# Side-chain swaps in a nanobody against an archaeal KH domain protein

The target is a K Homology (KH) domain-containing protein from Archaea.

Target sequence: MRVERINIPKERIAPAIGAGGEVRERIEGETGVELDFDSETGLVMIKGKEENPVGLMTARDVIKAIGRGFSPEKAFGLFNEEIYLDAIDITRYSGKSKKAKTRLKGRVIGRDGKTRRLIEEYTDTSLSIYGKTVACIGFPEKVQVVREAVHMLLDGAPHSAVYNFLEEKKEEAEKPLELWK

Starting nanobody, numbered sequentially rather than by an antibody scheme: QVQLVESGGGSVQAGGSLRLSCAASGSVSSIILTGWFRQAPGKEREGVAALYVRDGKRYYANSVKGRFTVSLDNAKNTVYLQMNSLKPEDTALYYCAARVFIPLGKSTFELIHYWGQGTQVTVSA

Structure prediction before any mutation:
């Protein structure tokens, strides 16, 4: 029996369980693990058999995604082994400044959510800007593009440069006959 | 962790046909894009045909459209290039290639390109 431990924000424990426990049951059923939630600390214990490391990793990633602000439905995409979760720590760019963190989150979201929506559409991914992270769910080659776009935004690049970068990557995907690298 | 081995090259007269095969082994479930490139003497390597494994979308160089067909046999992990109506300008060393997703950790990964050794196709007038 192996146990994985992960902390998520306390307010995300309820979404991770679901109103009738249906989210917890779905995760346990899909992965073969047992989940134990502590709503007072935000601790989630994930218990699985020694021979089920994939189930443990998948369950941990689904719980992490819900903790990073994804709806359970979006987090369930991680049951597909080809779908990956990535999270970028905004405080690497903002430091401890609350104002800087808020400003950088605003850059990633964009006015009326425009920037986040465009990133999601160009890359066919899901983004969540929650707490101190920008998290992304999608196919790994697309998640890598998102990581670069978000890095540019957090590093202060003009939005037009980021949109041009996304357009270039979309066009490159339609030109797989150009010499690779 | 992926190995690509080409076969099916040879000599043929103009107008003839050849079928190239590329057998993939190792971590083949991690291949996201595969295809064929070629290099003629004195020229740069160029893309011929490519296929995205996930959705089956195929791409062809303008010079080969309508004549060449790329396909994938998932059961054999083999990529094919059917070459019809061959012309002398199709003479080249043909390479199989794959773009592979390699997980490095829980949240980290790498995209790596693998290339076969090449198989010679010679088309005589």
């Amino acid at each position: 029996m192996r146990v994985e431990r992960i902390n998520i924000p306390k307010e995300r424990i309820a979404p991770a369980i679901g109103a009738g426990g249906e989210v917890r049951e779905r995760i346990e059923g899909e992965t073969g693990v047992e989940l134990d939630f502590d709503s007072e600390t935000g601790l989630v214990m994930i218990k699985g058999k020694e021979e089920n490391p994939v189930g443990l990793m998948t369950a941990r990633d689904v719980i992490k995604a819900i903790g990073r602000g994804f709806s359970p439905e979006k987090a369930f995409g991680l049951f597909n082994e080809e779908i990956y979760l990535d999270a970028i720590d905004i405080t690497r760019y903002s430091g401890k400044s609350k104002k800087a963190k808020t400003r950088l989150k605003g850059r990633v979201i964009g006015r009326d959510g425009k920037t986040r929506r465009l990133i999601e559409e160009y890359t066919d991914t899901s983004l969540s800007i929650y707490g101190k992270t920008v998290a992304c769910i999608g196919f790994p080659e697309k998640v890598q593009v998102v990581r670069e776009a978000v890095h540019m935004l957090l590093d202060g690049a003009p939005h037009s440069a980021v949109y041009n970068f996304l357009e270039e990557k979309k066009e490159e995907a339609e030109k797989p006959l150009e010499l690779w690298k | 962790q992926v190995q690509l081995v080409e076969s099916g090259g040879g000599s043929v007269q103009a107008g003839g046909s050849l079928r190239l095969s590329c057998a993939a082994s190792g971590s083949v479930s991690s291949i996201i894009l595969t295809g064929w490139f070629r290099q003629a003497p004195g020229k740069e390597r160029e893309g011929v045909a490519a296929l995205y494994v996930r959705d089956g979308k195929r791409y062809y160089a303008n010079s080969v459209k309508g004549r060449f067909t790329v396909s994938l046999d998932n059961a054999k992990n083999t990529v094919y290039l059917q070459m019809n109506s061959l012309k002398p300008e199709d003479t080249a060393l043909y390479y199989c290639a794959a773009r592979v997703f390699i997980p490095l950790g829980k949240s980290t990964f790498e995209l790596i390109h693998y290339w076969g050794q090449g198989t010679q196709v010679t088309v005589s007038a």

Every structure and outcome here was computed, not measured, with each effect judged by comparing predicted interfaces.

## Y52->D/K106->I/F109->S

In the starting binder, Y52 hydrogen-bonded to the target's A173 backbone and rested on P176. The binder's K106 lay against the like-charged target residue R60, and its F109 covered P140, V143 and Q144.

The mutant ranked far lower than the start and could not be placed reliably on the target. Losing two aromatic rings probably outweighed any relief from charge repulsion.

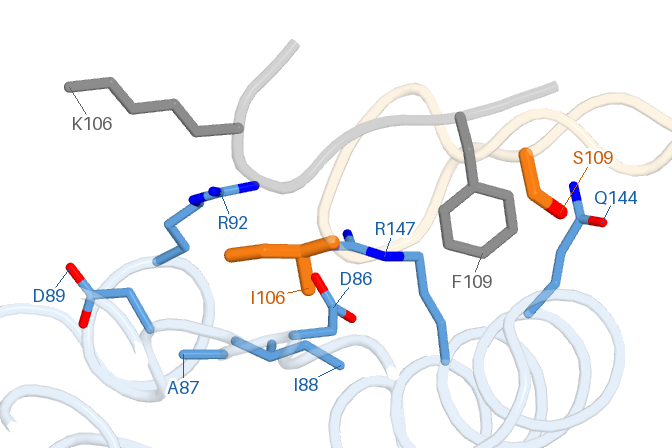
K106->I and F109->S overlaid on the earlier pose near target D86, R92, Q144 and R147, with old side chains gray, new ones orange and target residues blue. Each close-up shows one of several predicted models, with close polar atoms joined by dashes; the text goes by what most predictions agree on, which may be fewer bonds.

## R54->Q/P103->L/S107->L

R54, in the binder's CDR2, formed salt bridges with target E82 and E141 and leaned on F139. In CDR3, P103 had no steady contact, while S107 grazed the target's K64, L85 and D86.

Predicted binding was sharply reduced, and no dependable pose emerged. Neutral glutamine cannot form salt bridges, which makes R54->Q the leading suspect.

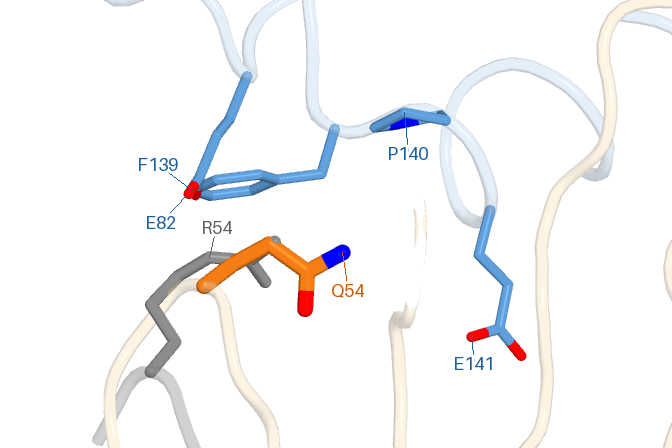
R54->Q beside target E82, F139, P140 and E141.

## G35->P/Y52->I

The binder's G35, in CDR1, only brushed target W180, while Y52 in CDR2 held A173 and P176.

This pair was predicted to be very harmful, leaving the binding mode uncertain. Isoleucine cannot reproduce tyrosine's hydrogen bond, and proline in place of glycine may also strain the nanobody's backbone.

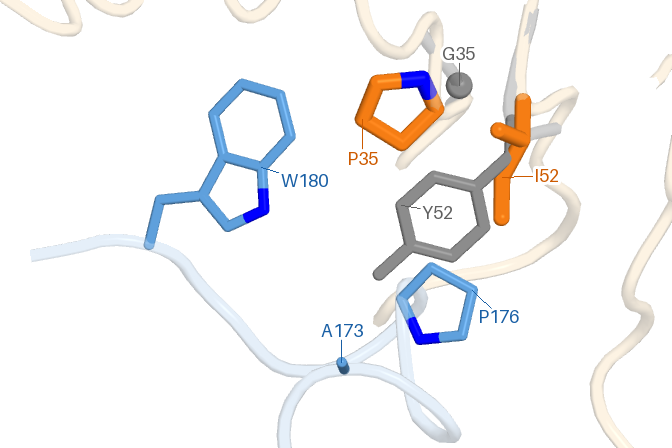
Y52->I and G35->P with target A173, P176 and W180.

## T34->L/Y52->M/Y59->A

The binder's T34 skimmed target W180. Its Y52 and Y59 both lay against target P176, with Y52 hydrogen-bonding to A173, and Y59 hydrogen-bonding to E174 and touching L177.

The mutant was expected to be a much weaker binder, with no trustworthy pose. Flexible methionine and tiny alanine probably could not replace the rings and hydroxyls gripping this stretch of target helix.

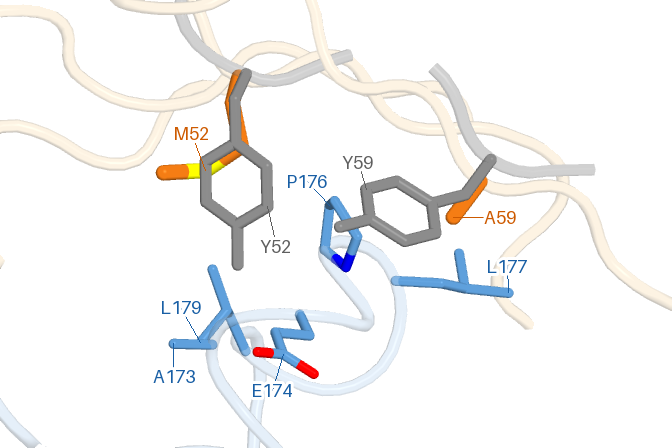
Y59->A and Y52->M near target A173, E174, P176 and L177.

## I32->Y/H113->E

I32, in the binder's CDR1, sat against target E141. H113, in CDR3, sat against target W180.

The swaps were predicted to boost binding, and this mutant became the running best. Y32 kept the E141 contact, while E113 stayed against W180 and added a hydrogen bond to it. A carboxylate is a good partner for tryptophan's ring NH, a plausible source of the gain, although the larger Y32 may have contributed.

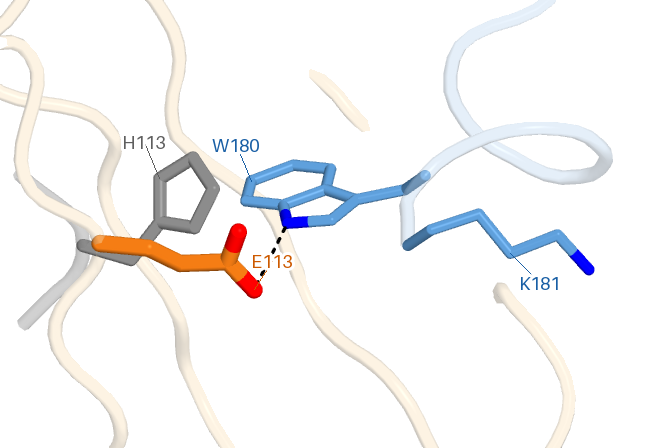
H113->E next to target W180 and K181.

## R54->P/A98->V

In the new running best, R54 still bridged target E82 and E141 beside F139. The binder's A98, in CDR3, made only glancing contact with target W180.

The mutant ranked far lower and had no settled position on the target. Proline offers the glutamates neither charge nor reach, and it may distort CDR2 as well.

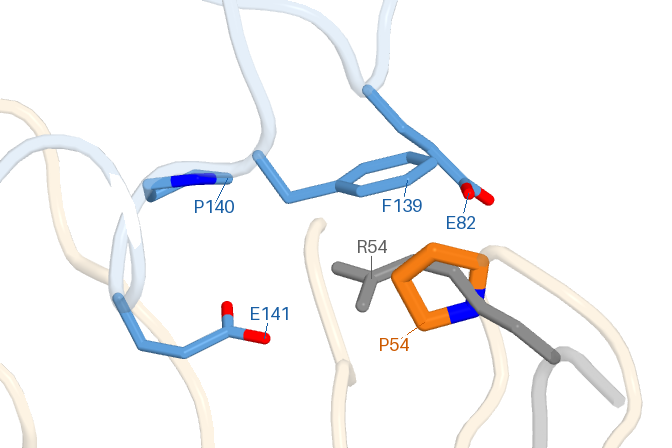
R54->P among target E82, F139, P140 and E141.

## Y52->L/R99->Y

The binder's Y52 nestled against target A173 and P176, hydrogen-bonding to the A173 backbone. R99, in CDR3, lay along target W180.

These swaps were predicted to diminish binding greatly, and the modelled complex was unreliable. Leucine lacks the hydroxyl of Y52, and a stiff tyrosine may fit beside W180 less easily than a flexible arginine.

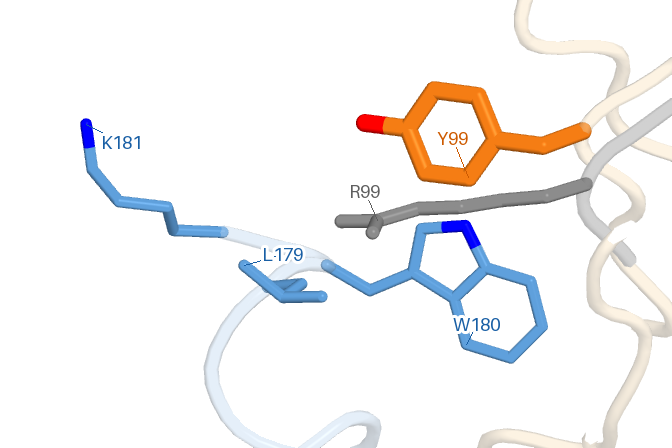
R99->Y near target L179, W180 and K181.

## T34->H/S107->D

The binder's T34 sat at the fringe of target W180, and its S107 hydrogen-bonded to the backbone of target L85.

Predicted binding was reduced. H34 remained marginal, while D107 formed a salt bridge with target R92 and a backbone hydrogen bond to R147. However, the binder's F101 moved from Y84 toward E141 and Q144, and its Y59 left L177. The new salt bridge may have come at the price of a poorer fit elsewhere.

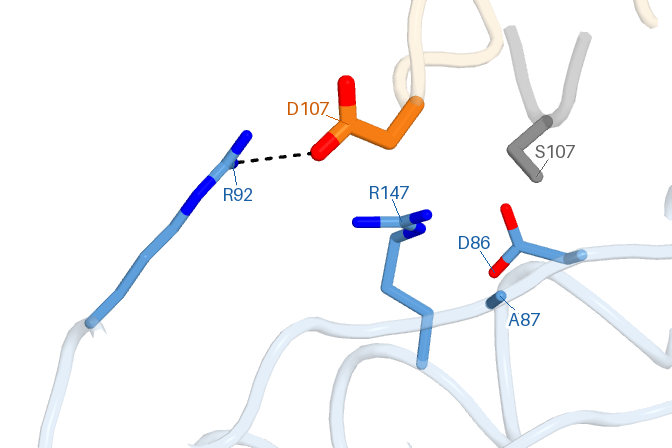
S107->D with target D86, A87, R92 and R147, the old binder overlaid on the new pose.

## T34->A/A98->L

The binder's T34 and A98 each made only faint contact with target W180.

The pair was predicted to be harmless, ranking about level with the running best, and was not carried forward. A34 still grazed W180, and L98 had no steady target contact. The binder's L33 lost touch with P176, and its K106 left the repulsive R60. Both swapped positions seem peripheral to the interface.

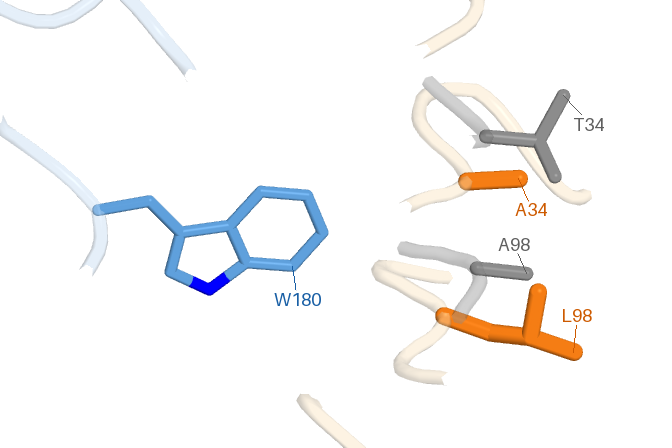
T34->A and A98->L around target W180.

## Y59->A/E113->D

The binder's Y59 covered target P176 and L177, while its E113 touched and hydrogen-bonded to W180.

The mutant was expected to be a far weaker binder, and no convincing pose was found. Alanine would leave a nonpolar patch exposed, and aspartate, one carbon shorter than glutamate, may not reach W180. Either could account for the drop.

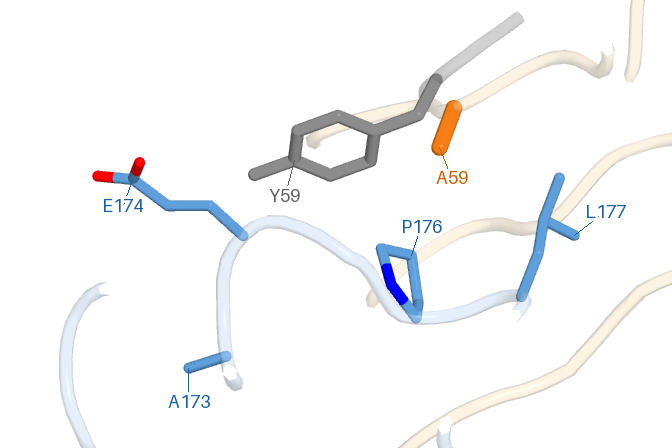
Y59->A facing target A173, E174, P176 and L177.

## T34->I/E113->K

This mutant altered two binder neighbors of target W180: the barely engaged T34 and the hydrogen-bonded E113.

It ranked lower than the running best. I34 made no steady contact, and K113 lay against W180 without the hydrogen bond, consistent with lysine being unable to accept one. The binder also lost its Y59 contact with L177 and its S107 bond to L85. New contacts from its K57 to E174 and its W115 to W180 apparently did not compensate.

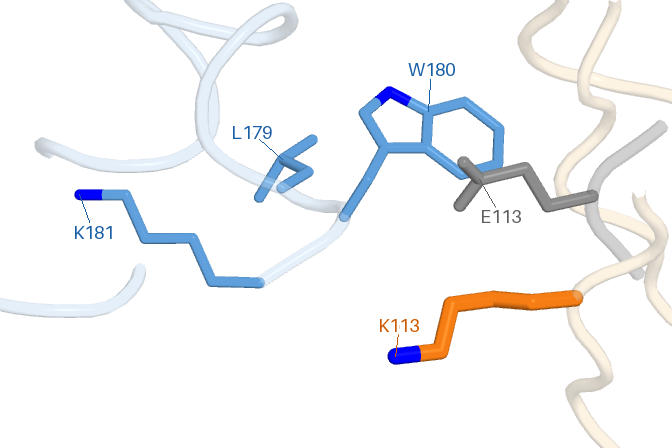
E113->K beside target L179, W180 and K181.

## G35->K/Y52->F

The binder's G35 lay at the edge of target W180, and its Y52 touched A173 and P176 while bonding to the A173 backbone.

Predicted binding was severely reduced, with no reliable placement. Phenylalanine removes only the hydroxyl, so it is tempting to blame the missing hydrogen bond. But forcing a long, charged lysine into a glycine's space could be just as disruptive.

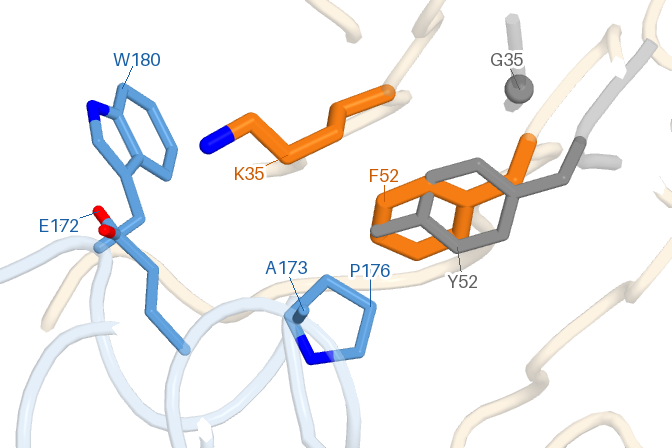
Y52->F and G35->K near target E172, A173, P176 and W180.

## R54->Y/A97->L/F109->Y

The binder's R54 paired with target E82 and E141, its A97 tucked against W180, and its F109 rested on P140 and Q144.

The combination was predicted to be highly harmful, and its pose was left in doubt. As with glutamine and proline, tyrosine at 54 removed the positive charge. Extra bulk at 97 and 109 may also have crowded the interface.

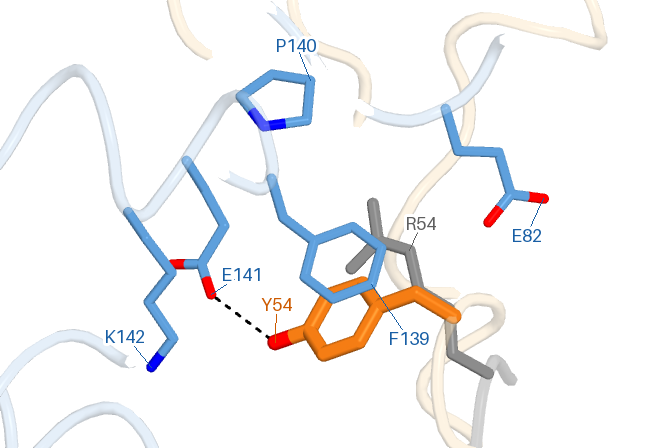
R54->Y with target E82, F139, P140, E141 and K142.

## P103->R/T108->G

Both swaps fell in the binder's CDR3, where P103 just reached target Y84 and T108 had no steady partner.

Predicted binding improved, making this the running best. R103 lay against target M57 and Y84, formed a salt bridge with D61, and hydrogen-bonded to the backbones of E81 and I83. The binder's K57 and Y59 also regained bonds to E174, though a few other contacts lapsed.

Arginine's length and charge seem well suited to this patch of acid and backbone carbonyls. G108 made no steady contact, but it may have helped the loop bend.

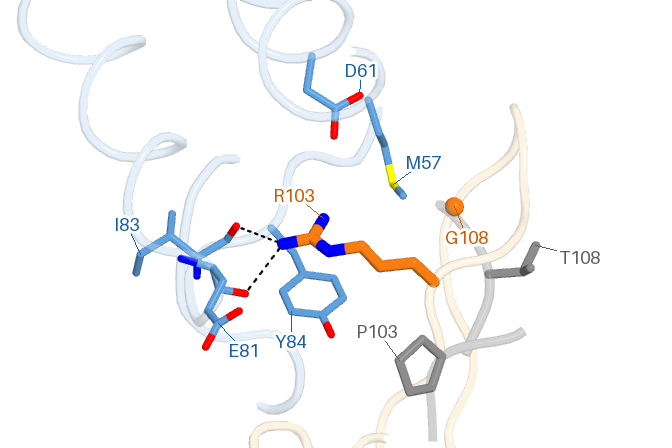
P103->R and T108->G with target M57, D61, E81, I83 and Y84.

## R99->I/F101->Y

In the binder's CDR3, R99 flanked target W180, and F101 spread across P140, E141 and Q144.

The mutant was expected to be a weaker binder. I99 still touched W180, but Y101 kept only P140. That smaller footprint might matter, or short, branched isoleucine might cover tryptophan less well than arginine did.

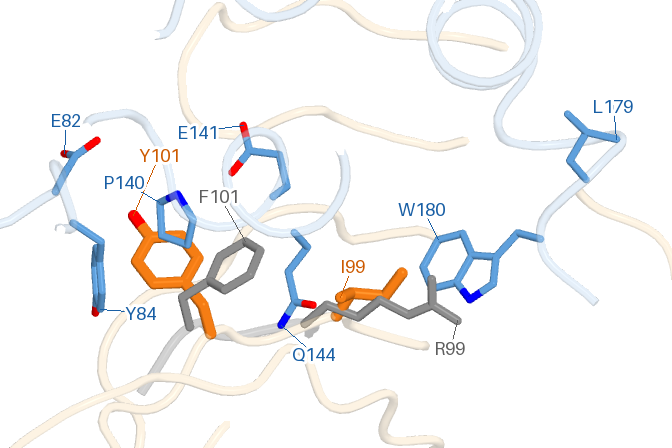
F101->Y and R99->I with target Y84, P140, E141, Q144 and W180.

## Y52->I/F109->L

The binder's Y52 held target A173 and P176, and its F109 contacted Y84, P140, V143 and Q144.

The mutant ranked far lower. I52 scarcely reached A173, losing both the hydrogen bond and P176, and the binder's K57 and Y59 let go of E174. L109 kept Y84 and P140 and made a backbone hydrogen bond to Q144, but lost V143. The pattern suggests that Y52 helps seat all of CDR2, although the smaller L109 may share the blame.

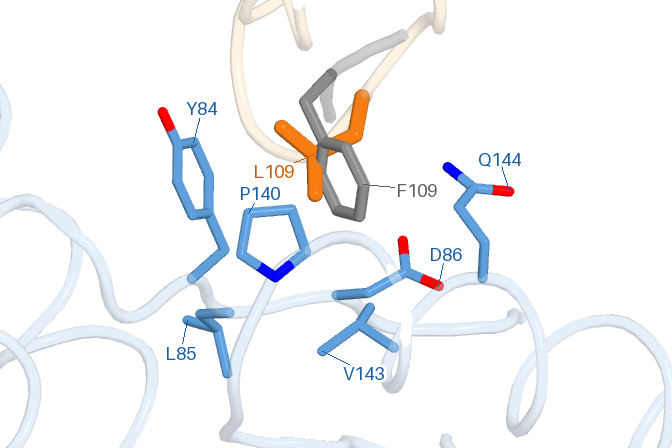
F109->L near target Y84, P140, V143 and Q144.

## K106->R/E113->N

The binder's K106 lay against target R60, and its E113 hydrogen-bonded to W180.

The swaps were predicted to diminish binding. R106 put its positive charge close to R60, and N113 touched W180 without a hydrogen bond. The binder's R103 also lost its bond to E81, despite gains around L179 and W180. Charge repulsion and asparagine's shorter reach are both plausible causes.

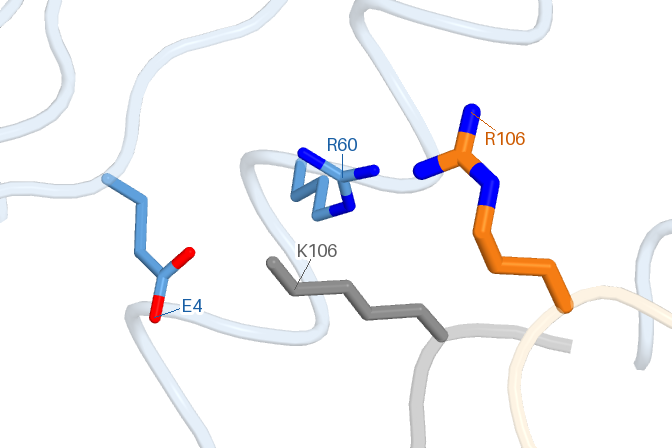
K106->R with target E4 and R60.

## S30->G/A98->Y/F101->Y

The binder's S30, in CDR1, had no steady target contact, and its A98 only brushed W180. Its F101 lay over target P140, E141 and Q144.

This mutant ranked higher and became the running best. Neither G30 nor Y98 made steady contact, while Y101 settled against Y84 and P140. The binder's R103 gained a hydrogen bond to Y84, L111 reached P140, and Y59 returned to L177, though some contacts, including K57's salt bridge with E174, were lost.

F101->Y had also appeared in a lower-ranked mutant, so its effect may depend on its neighbors. The contacts do not reveal which swap helped.

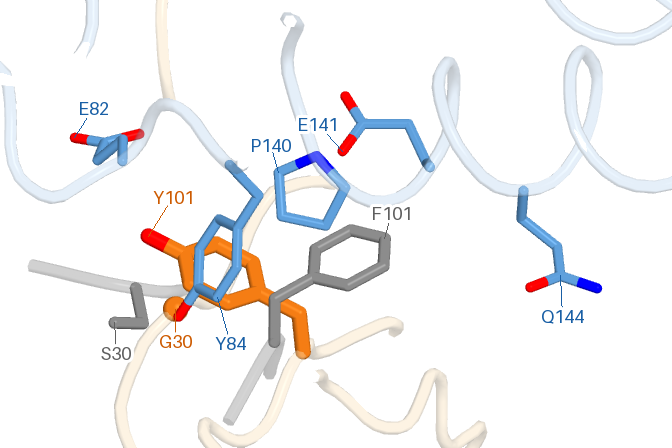
F101->Y and S30->G with target E82, Y84, P140, E141 and Q144.

## What this target wants from a binder

The best design overall carried S30->G/I32->Y/A98->Y/F101->Y/P103->R/T108->G/H113->E. It ranked far higher than the start, and its interface was predicted with confidence.

Final sequence: QVQLVESGGGSVQAGGSLRLSCAASGSVSGIYLTGWFRQAPGKEREGVAALYVRDGKRYYANSVKGRFTVSLDNAKNTVYLQMNSLKPEDTALYYCAYRVYIRLGKSGFELIEYWGQGTQVTVSA

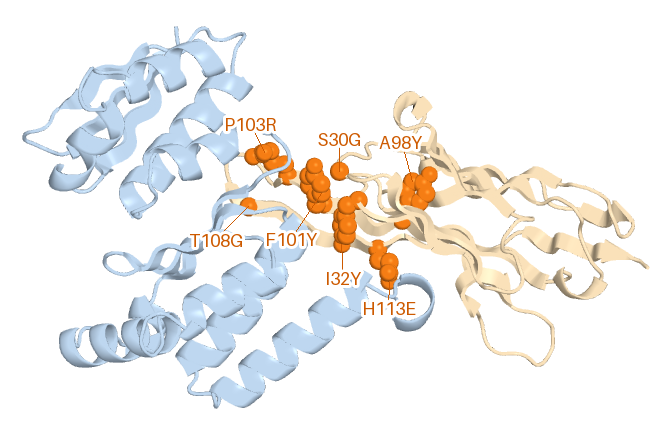
The whole final complex, with the target pale blue, the binder pale orange and the changed side chains as orange spheres.

In the binder's CDR2, the predictions favor tyrosine at 52 for the target's A173 backbone and P176, tyrosine at 59 for P176 and L177, and arginine at 54 for the acidic E82 and E141. Every mutant that replaced one of these ranked far lower, though each carried other swaps too.

Around target W180, they favor close contact from the binder's L33, F37, A97 and R99, plus a long hydrogen-bond acceptor at 113. Glutamate made that bond, whereas mutants with aspartate, asparagine or lysine ranked lower.

For the target surface spanning Y84 and P140 to Q144, they favor rings and nonpolar bulk: the binder's Y32, Y101, F109 and L111. Arginine at 103 extends the interface to target M57 and Y84. Its salt bridge with D61 did not persist in the final model, where the binder's K106 paired with target E4.

The predictions argue against stripping the CDR2 tyrosines, neutralizing R54 or replacing F109. With less certainty, they also disfavor proline or lysine in place of the binder's G35, and a positive charge crowding target R60.